Designing a minibinder for an ASCH domain protein

This site poses a problem of mixed chemistry: aromatic rings, exposed backbone and charges of both signs lie close together, and a binder must suit them all. The target is an ASCH domain-containing protein from the Patescibacteria group, possibly one domain of it, and the binder is a helical protein of 63 residues. All structures and binding outcomes here are computed predictions, not measurements.

Target sequence: MKADISIGFASNLVPLILDGSKTLTYRIGDKYDFLQVGDEVDMRDSSNDKVFSKVKIVEKDYTIFKDLPTDKVGHEVYSSKEEQRATFEKYYGEVKDDDKILILGFTVIEKY

Starting binder: VNLTPLERRVYEFFRDRYSEDLGARMIRNAIRIMREAGRPVDESSVDDLVDVIERLEDEFGAQ

Predicted complex (target, then binder):
Amino acid sequence: MKADISIGFASNLVPLILDGSKTLTYRIGDKYDFLQVGDEVDMRDSSNDKVFSKVKIVEKDYTIFKDLPTDKVGHEVYSSKEEQRATFEKYYGEVKDDDKILILGFTVIEKY
Amino acid sequence: VNLTPLERRVYEFFRDRYSEDLGARMIRNAIRIMREAGRPVDESSVDDLVDVIERLEDEFGAQ
């Protein structure tokens, strides 16, 4: 585990992670590919760069955007694939059906 | 995909995280975001664009 890497989240997700309703995150790109099941990692609020919890990674999986569910338990629900694509494209620009998606599952082990 | 000189300099910070194709899409999105915010985008913008992309990576955890 790299000591100085934390996983960033939008501020509105912090309560969902702390209360356990959000247990999954999806990412494009390779920034977090080094994380493995069993790793402990800090979670950071991107609005103020404050670490708000430590989690253990309990799931790591890959899929492609076309196959990513819109309603997977532990993640925010998208109303449609179109809404999911529009959301991804806000952050990543154009998203292609075969773009690789990392799915990380986590459980909170410390709250700060 | 053909990266402009500015885009290539930004991409150097991410070459181990993204393919050139995906990187180009993310950099162009960051440029669009800066321009929509009224911020200039030129050869001095490399660090700002890197910051925008890294914030986007973080905030996407919302989705």

Each variant is built on the baseline, the best design so far, and compared with it. Substituted residues belong to the binder, and the residues they contact belong to the target.

Q: Loop residue Tyr18 rests against target Gly29, and Leu56 in helix 3 against Tyr91. Does Tyr18→His with Leu56→Phe enhance binding?

A: No, predicted binding is about the same, and the baseline stays. Each new ring keeps the old partner, suggesting that these contacts tolerate some change of shape.

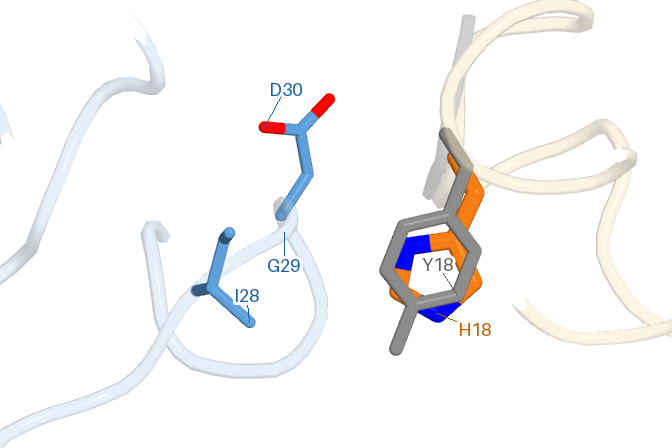
Tyr18→His near target Ile28, Gly29 and Asp30, with the old side chain gray, the new one orange and target residues blue. Dashes in these pictures mark polar contacts in a single prediction; the discussion ignores those that don't recur across predictions.

Q: Terminal Gln63 touches target Thr87 and Tyr91, and its backbone hydrogen-bonds to His75 and Tyr78. Does Gln63→Met retain, exceed or fall short of baseline binding?

A: It is predicted to retain it, and is not adopted. Methionine loses Tyr91 but keeps Thr87 and the backbone bonds, which probably need no particular side chain.

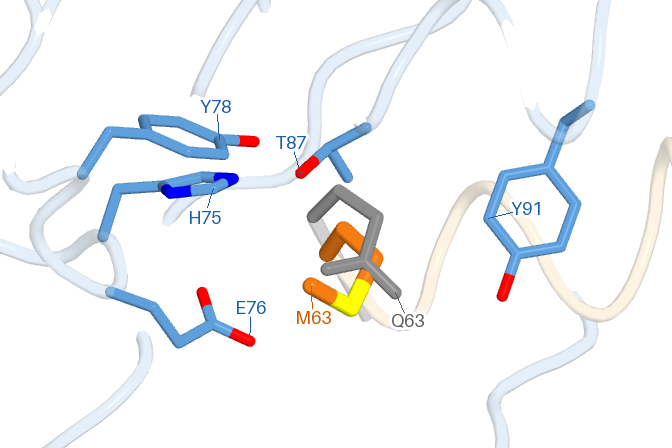
Gln63→Met near target His75, Tyr78, Thr87 and Tyr91.

Q: Tyr18 touches target Gly29. Arg25 in helix 2 forms a salt bridge with Asp99, bonds to the Glu94 backbone and lies along Glu94 and like-charged Lys96. Should Tyr18→His with Arg25→Phe go into affinity maturation?

A: No, the pair is predicted to undermine binding severely, and the binder cannot be placed reliably. His18 was tolerated earlier, so suspicion falls on phenylalanine, which offers neither charge nor side-chain hydrogen bonds.

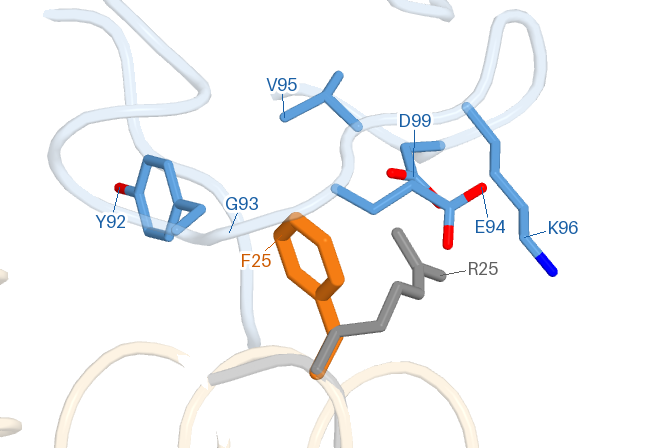
Arg25→Phe overlaid on the baseline's pose, near target Glu94, Lys96 and Asp99.

Q: Asn29 in helix 2 bonds to the target's Lys90 backbone and touches Tyr92 and Gly93. Phe60 in helix 3 meets Phe88, Tyr91 and Tyr92. Does Asn29→Glu with Phe60→Leu enhance binding?

A: No, predicted binding falls, and the pose is uncertain. Glutamate cannot donate a hydrogen bond to a backbone carbonyl as asparagine can, but either substitution could be responsible.

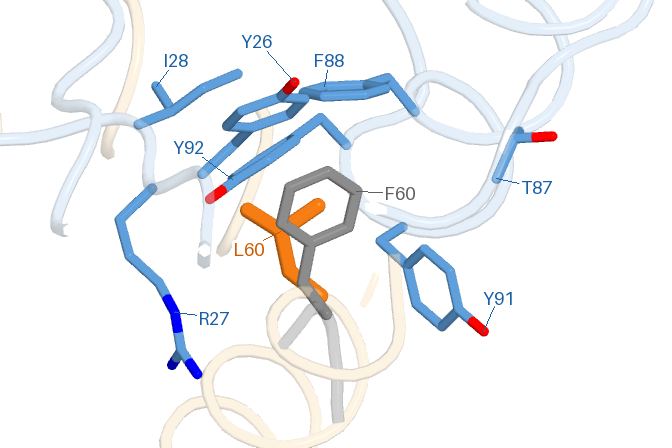
Phe60→Leu near target Phe88, Tyr91 and Tyr92.

Q: Asn29 bonds to the target's Lys90 backbone, while loop residue Gly61 only grazes its surroundings, including Lys22, Thr25 and Arg27. How does Asn29→Asp with Gly61→Phe compare with the baseline?

A: It falls far short in the prediction, with no dependable pose. Aspartate also lacks the donor group, and a large ring may not fit where glycine sat.

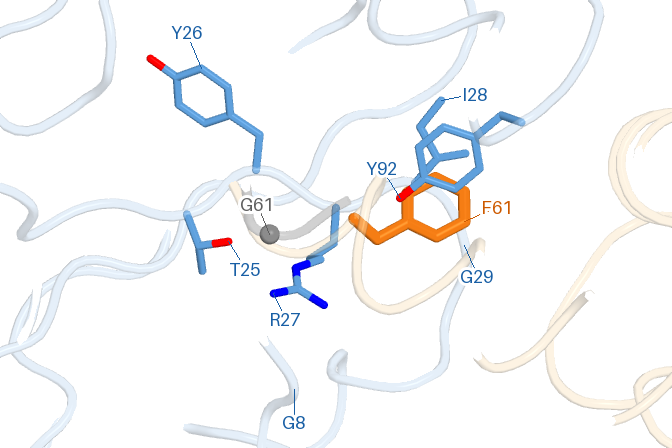
Gly61→Phe overlaid on the baseline's pose, near target Thr25, Tyr26 and Arg27.

Q: Besides Asn29 at the target's Lys90 backbone, the binder has Glu59 in helix 3 against Tyr91. Should Asn29→His with Glu59→Met go forward?

A: Yes, predicted binding improves, and this becomes the baseline. His29 bonds to the backbone of both Glu89 and Lys90. Met59 keeps the Tyr91 contact, where a nonpolar chain plausibly suits the ring better than a carboxylate. This variant alone cannot divide the credit.

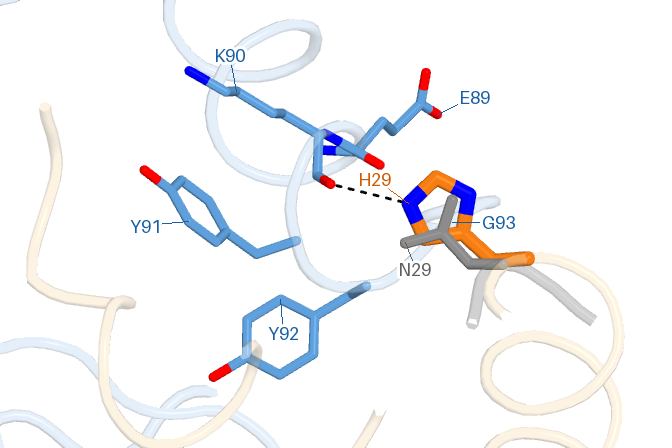
Asn29→His near target Glu89, Lys90, Tyr92 and Gly93.

Q: Phe60 sits against the target's aromatic Phe88, Tyr91 and Tyr92. Does Phe60→Ala enhance binding?

A: Yes, modeled binding improves, and Ala60 joins the baseline. Alanine still touches both tyrosines. Binder Met59 now reaches target Ala10, and binder Asp58 trades a backbone bond to Ser46 for a side-chain one. Removing bulk may let helix 3 settle more closely.

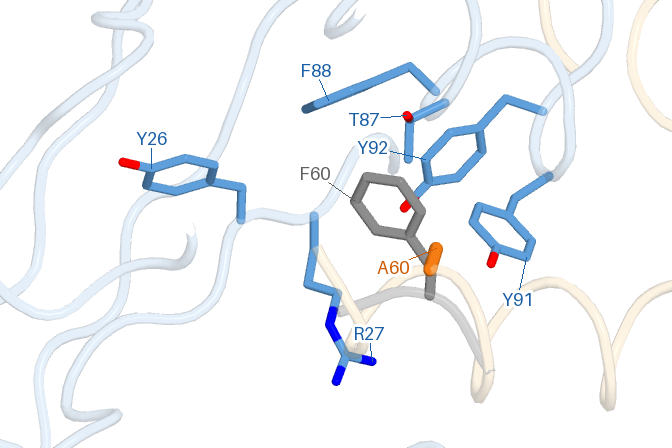
Phe60→Ala near target Phe88, Tyr91 and Tyr92.

Q: His29 bonds to the target backbone at Glu89 and Lys90 and touches Tyr92 and Gly93. Does His29→Asn retain, exceed or fall short of baseline binding?

A: It retains predicted binding, so His29 stays. Asparagine keeps the Lys90 bond and Gly93 contact, which appear sufficient. By inference, Met59 supplied the earlier gain.

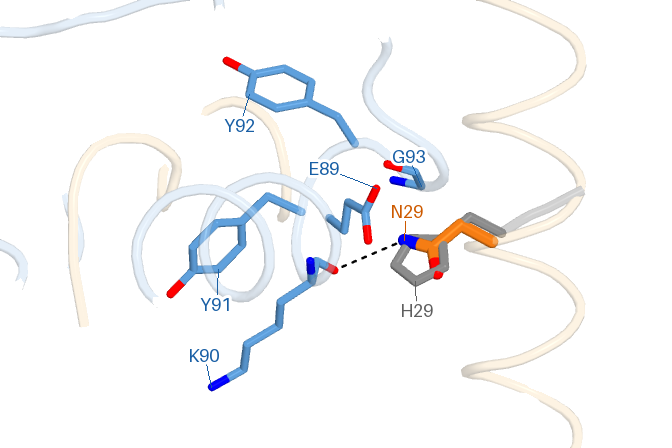
His29→Asn near target Glu89, Lys90 and Gly93.

Q: Leu56 touches target Tyr91, and Ala62 in the tail touches Leu13. Should Leu56→Met with Ala62→Val go into affinity maturation?

A: No, the pair is expected to weaken binding. Met56 adds Tyr92, and Val62 adds Ala10 and Tyr91, but hydrogen bonds disappear from binder His29 to target Glu89 and from binder Asp58 to Ser46. The added contacts may come at the cost of shifting the binder.

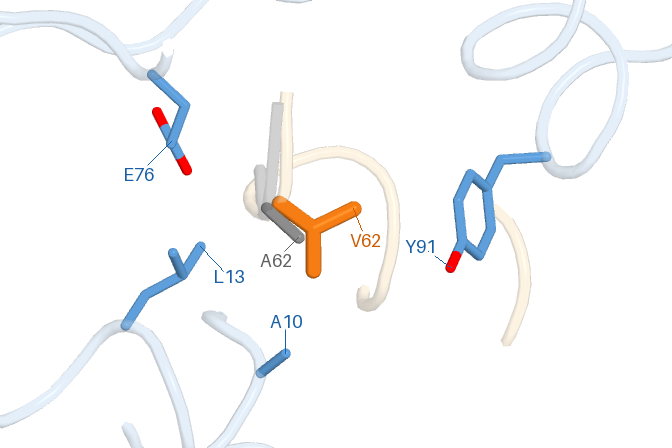
Ala62→Val near target Ala10, Leu13 and Tyr91.

Q: Arg25 links target Asp99 and the Glu94 backbone. Does Arg25→Gln enhance binding?

A: No, predicted binding drops sharply, and no reliable pose emerges. This time the loss belongs to position 25 alone. Glutamine can donate hydrogen bonds, but it lacks the charge and reach that arginine probably needs here.

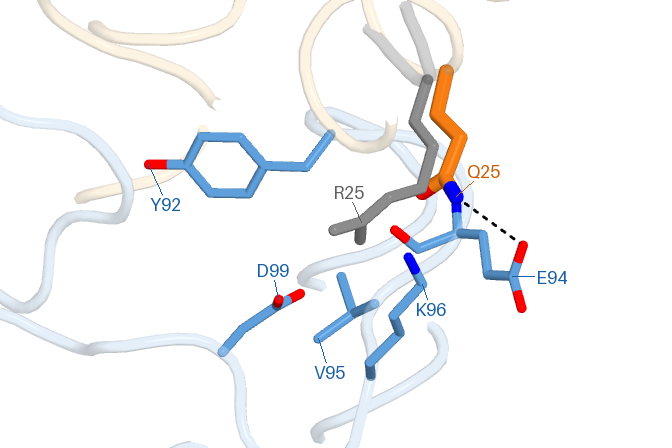
Arg25→Gln near target Glu94, Lys96 and Asp99.

Q: Next to Arg25 and its bridge to target Asp99, Met26 leans on Tyr92. How does Arg25→Tyr with Met26→Tyr compare with the baseline?

A: It falls far short in modeled binding, and its placement is uncertain. Losing the arginine could explain this by itself, so little is learned about position 26.

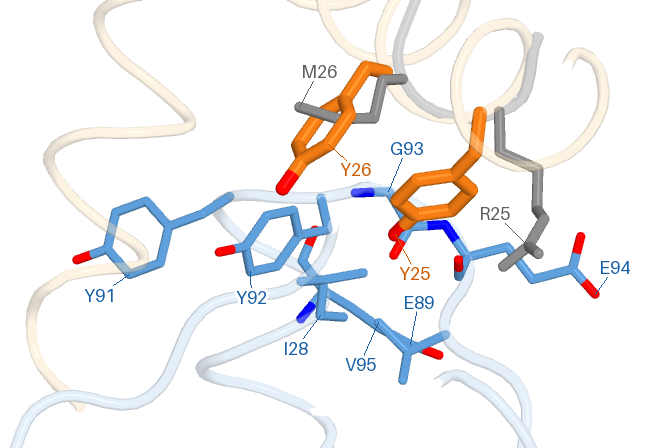
Arg25→Tyr and Met26→Tyr overlaid on the baseline's pose, near target Ile28, Tyr92 and Glu94.

Q: Arg25 pairs with target Asp99. Arg55 in helix 3 pairs with Asp49 and bonds to Ser46, close to like-charged Arg44. Should Arg25→Glu with Arg55→Tyr go forward?

A: No, the predicted loss is large, with no trustworthy pose. Glutamate would face Asp99 with the same charge, and tyrosine cannot form the Asp49 salt bridge. The cost at position 55 is not isolated.

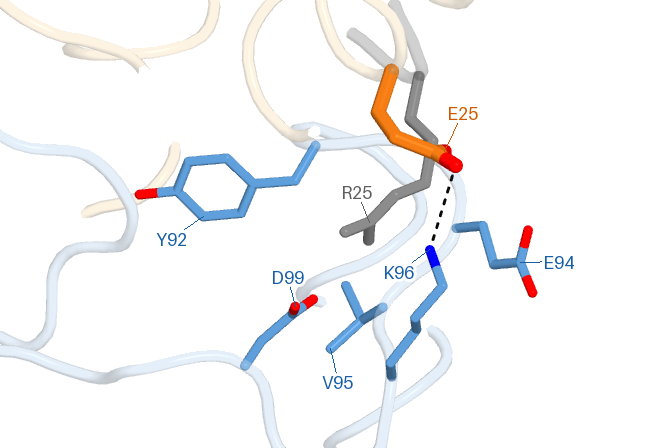
Arg25→Glu near target Glu94, Lys96 and Asp99.

Q: Leu56 lies against target Tyr91. Does Leu56→Gln enhance binding?

A: No, predicted binding is essentially unaltered, and leucine stays. Glutamine keeps the ring contact and adds a bond to the Lys90 backbone, perhaps only replacing one it would make with water.

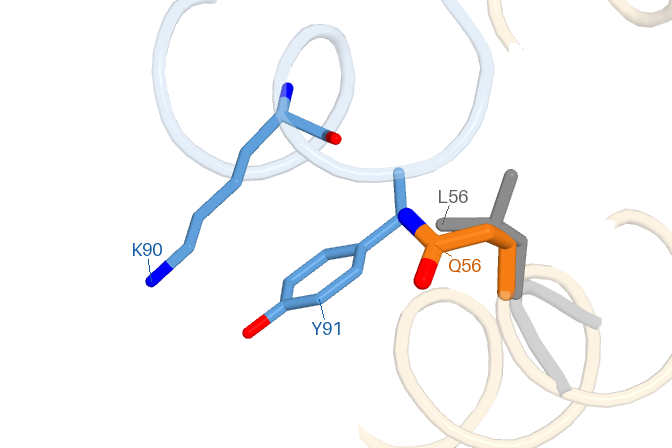
Leu56→Gln near target Lys90 and Tyr91.

Q: Arg17 in helix 1 makes a backbone-to-backbone bond with target Asp30 and lies against positively charged Lys31. His29 bonds to the Glu89 and Lys90 backbone. Does Arg17→Asp with His29→Asn retain, exceed or fall short of baseline binding?

A: It far exceeds it in the prediction, and both substitutions are carried forward. Asp17 bonds through its backbone to both Asp30 and Lys31, and binder Glu57 gains a salt bridge with Arg27 and contact with Tyr92. Asn29 alone was neutral on the same baseline, which points to Asp17, probably because it removes repulsion from Lys31.

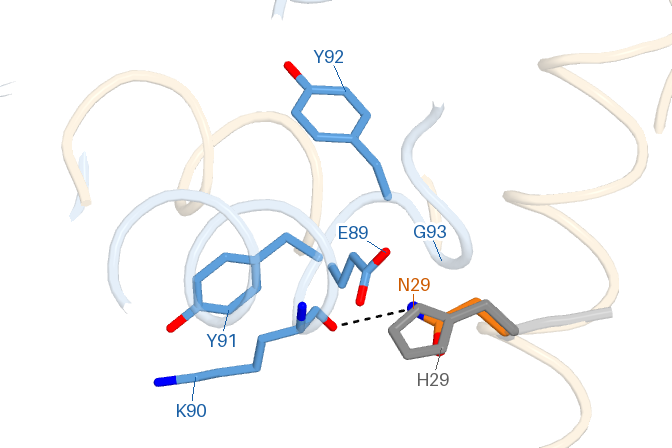
His29→Asn near target Glu89, Lys90 and Gly93.

Q: Arg25 pairs with target Asp99. Asp58 in helix 3 pairs with Arg44, bonds to Ser46 and touches Gly8. Should Arg25→Lys with Asp58→Leu go into affinity maturation?

A: No, predicted binding suffers greatly, and the pose is unresolved. Lysine keeps the charge but may not span Asp99 and the Glu94 backbone as arginine does. Leucine cannot make aspartate's polar contacts, so either change could be the cause.

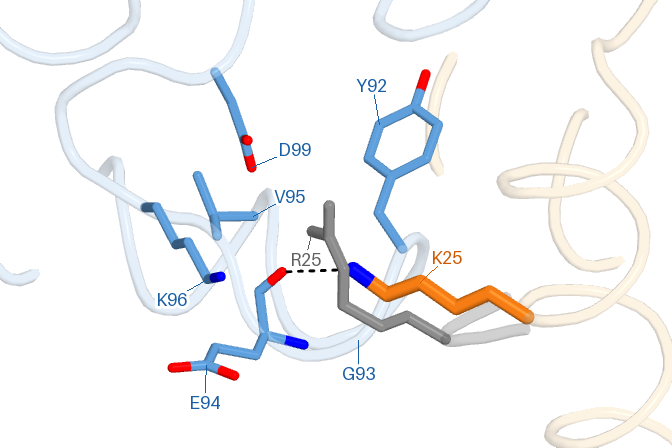
Arg25→Lys near target Glu94, Lys96 and Asp99.

Q: Asn29 bonds to the target's Lys90 backbone, and Ala62 touches Leu13. Does Asn29→His with Ala62→Val enhance binding?

A: No, modeled binding declines. His29 keeps the Lys90 bond, but Val62 moves from Leu13 to Ala10, and binder Glu57 loses its Arg27 salt bridge and Tyr92 contact. Histidine and asparagine were interchangeable earlier, so branched valine is the likelier cause.

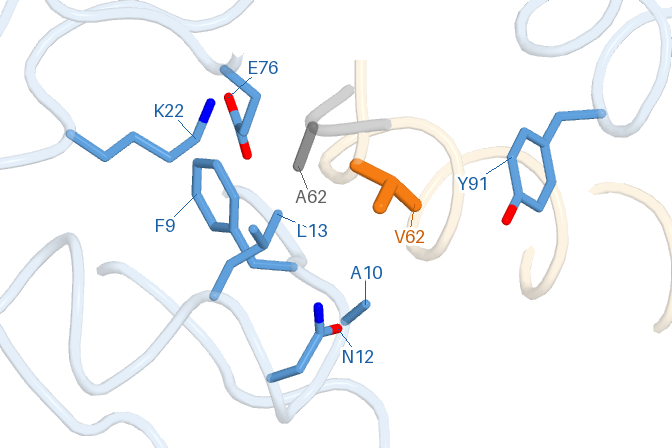
Ala62→Val near target Ala10, Leu13 and Tyr91.

Q: Glu57 in helix 3 forms salt bridges with target Arg27 and Lys31, and Asp58 forms one with Arg44. How does Glu57→Arg with Asp58→Glu compare with the baseline?

A: It is predicted to fall far short. Glu58 keeps Arg44 and also reaches Lys31, but Arg57 loses its bridges and puts a positive charge against Lys31. Binder Asp17 also loses its backbone bond to that lysine. The charge reversal seems the main fault, though it is not tested alone.

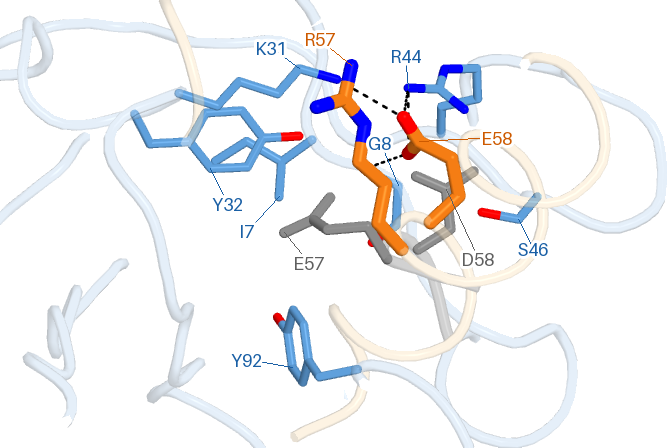
Glu57→Arg and Asp58→Glu near target Gly8, Lys31, Arg44 and Ser46.

Q: Leu22 in helix 2 touches target Ile28, and Ala62 touches Leu13. Should Leu22→Tyr with Ala62→Met go forward?

A: No, the pair is expected to weaken binding greatly. Tyr22 meets Gly29 instead, and Met62 meets Tyr91. Binder Ser19 gains bonds to target Asp30, but binder Asp17 loses its backbone bonds and binder Asp21 its salt bridge with Lys96. The larger side chains appear to displace the binder.

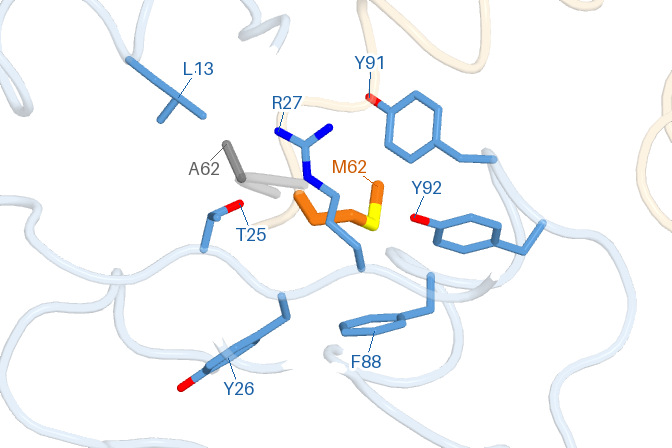
Ala62→Met near target Leu13, Phe88, Tyr91 and Tyr92.

Q: Leu22 touches target Ile28, and the Gly61 backbone now bonds to Thr25. Does Leu22→Val with Gly61→Asp enhance binding?

A: Yes, predicted binding improves, and both enter the baseline. Val22 hardly reaches the target. Asp61 forms a salt bridge with target Lys22 and bonds to Thr25, His75 and the Tyr26 backbone, despite nearby Glu76. Binder Asp58 gains a backbone bond to Ala10, while binder Glu57 loses its Arg27 bridge. A compact carboxylate plausibly suits this polar pocket, although Val22 may contribute.

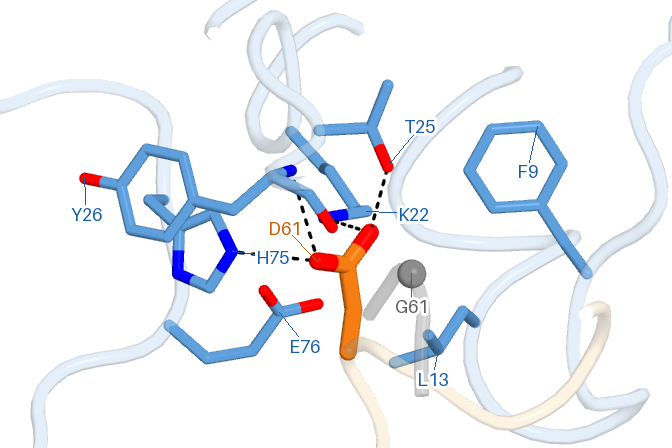
Gly61→Asp near target Lys22, Thr25, Tyr26, His75 and Glu76.

The best design overall carries Arg17→Asp, Leu22→Val, Glu59→Met, Phe60→Ala and Gly61→Asp. It is predicted to bind far better than the start, with a confidently modeled interface.

Final binder: VNLTPLERRVYEFFRDDYSEDVGARMIRNAIRIMREAGRPVDESSVDDLVDVIERLEDMADAQ

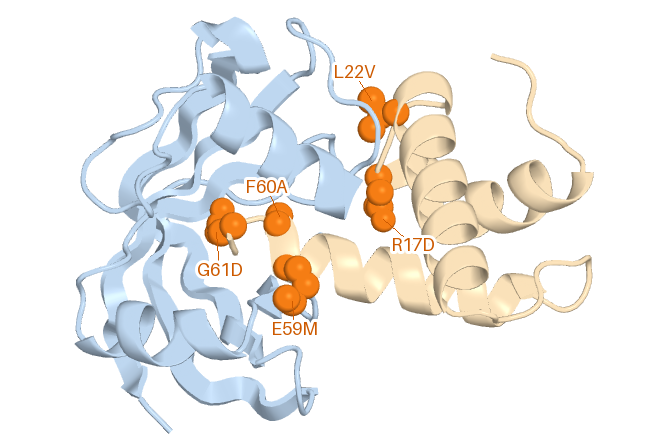
The final complex, with the target pale blue, the binder pale orange and side chains that differ from the start as orange spheres.

What does this target want from a binder? The predictions favor arginine at binder position 25, linking target Asp99 and the Glu94 backbone; every variant without it fares far worse. They favor acidic binder residues facing the target's positive charges: Asp17 and Glu57 by Lys31, Asp58 by Arg44, and Asp61 by Lys22. Binder Asp21 and Arg55 supply further salt bridges, to Lys96 and Asp49, though their worth is not isolated.

Around target Tyr91 and Tyr92, the predictions favor methionine at binder position 59, a small alanine at 60, and a neutral hydrogen-bond donor, asparagine or histidine, at 29. Binder positions 18, 56 and 63 tolerate some variation. The models argue against positive charge beside target Lys31 and, less firmly because the evidence comes from paired substitutions, against acids at binder position 29, large rings at 22 or 61, and side chains bigger than alanine at 62.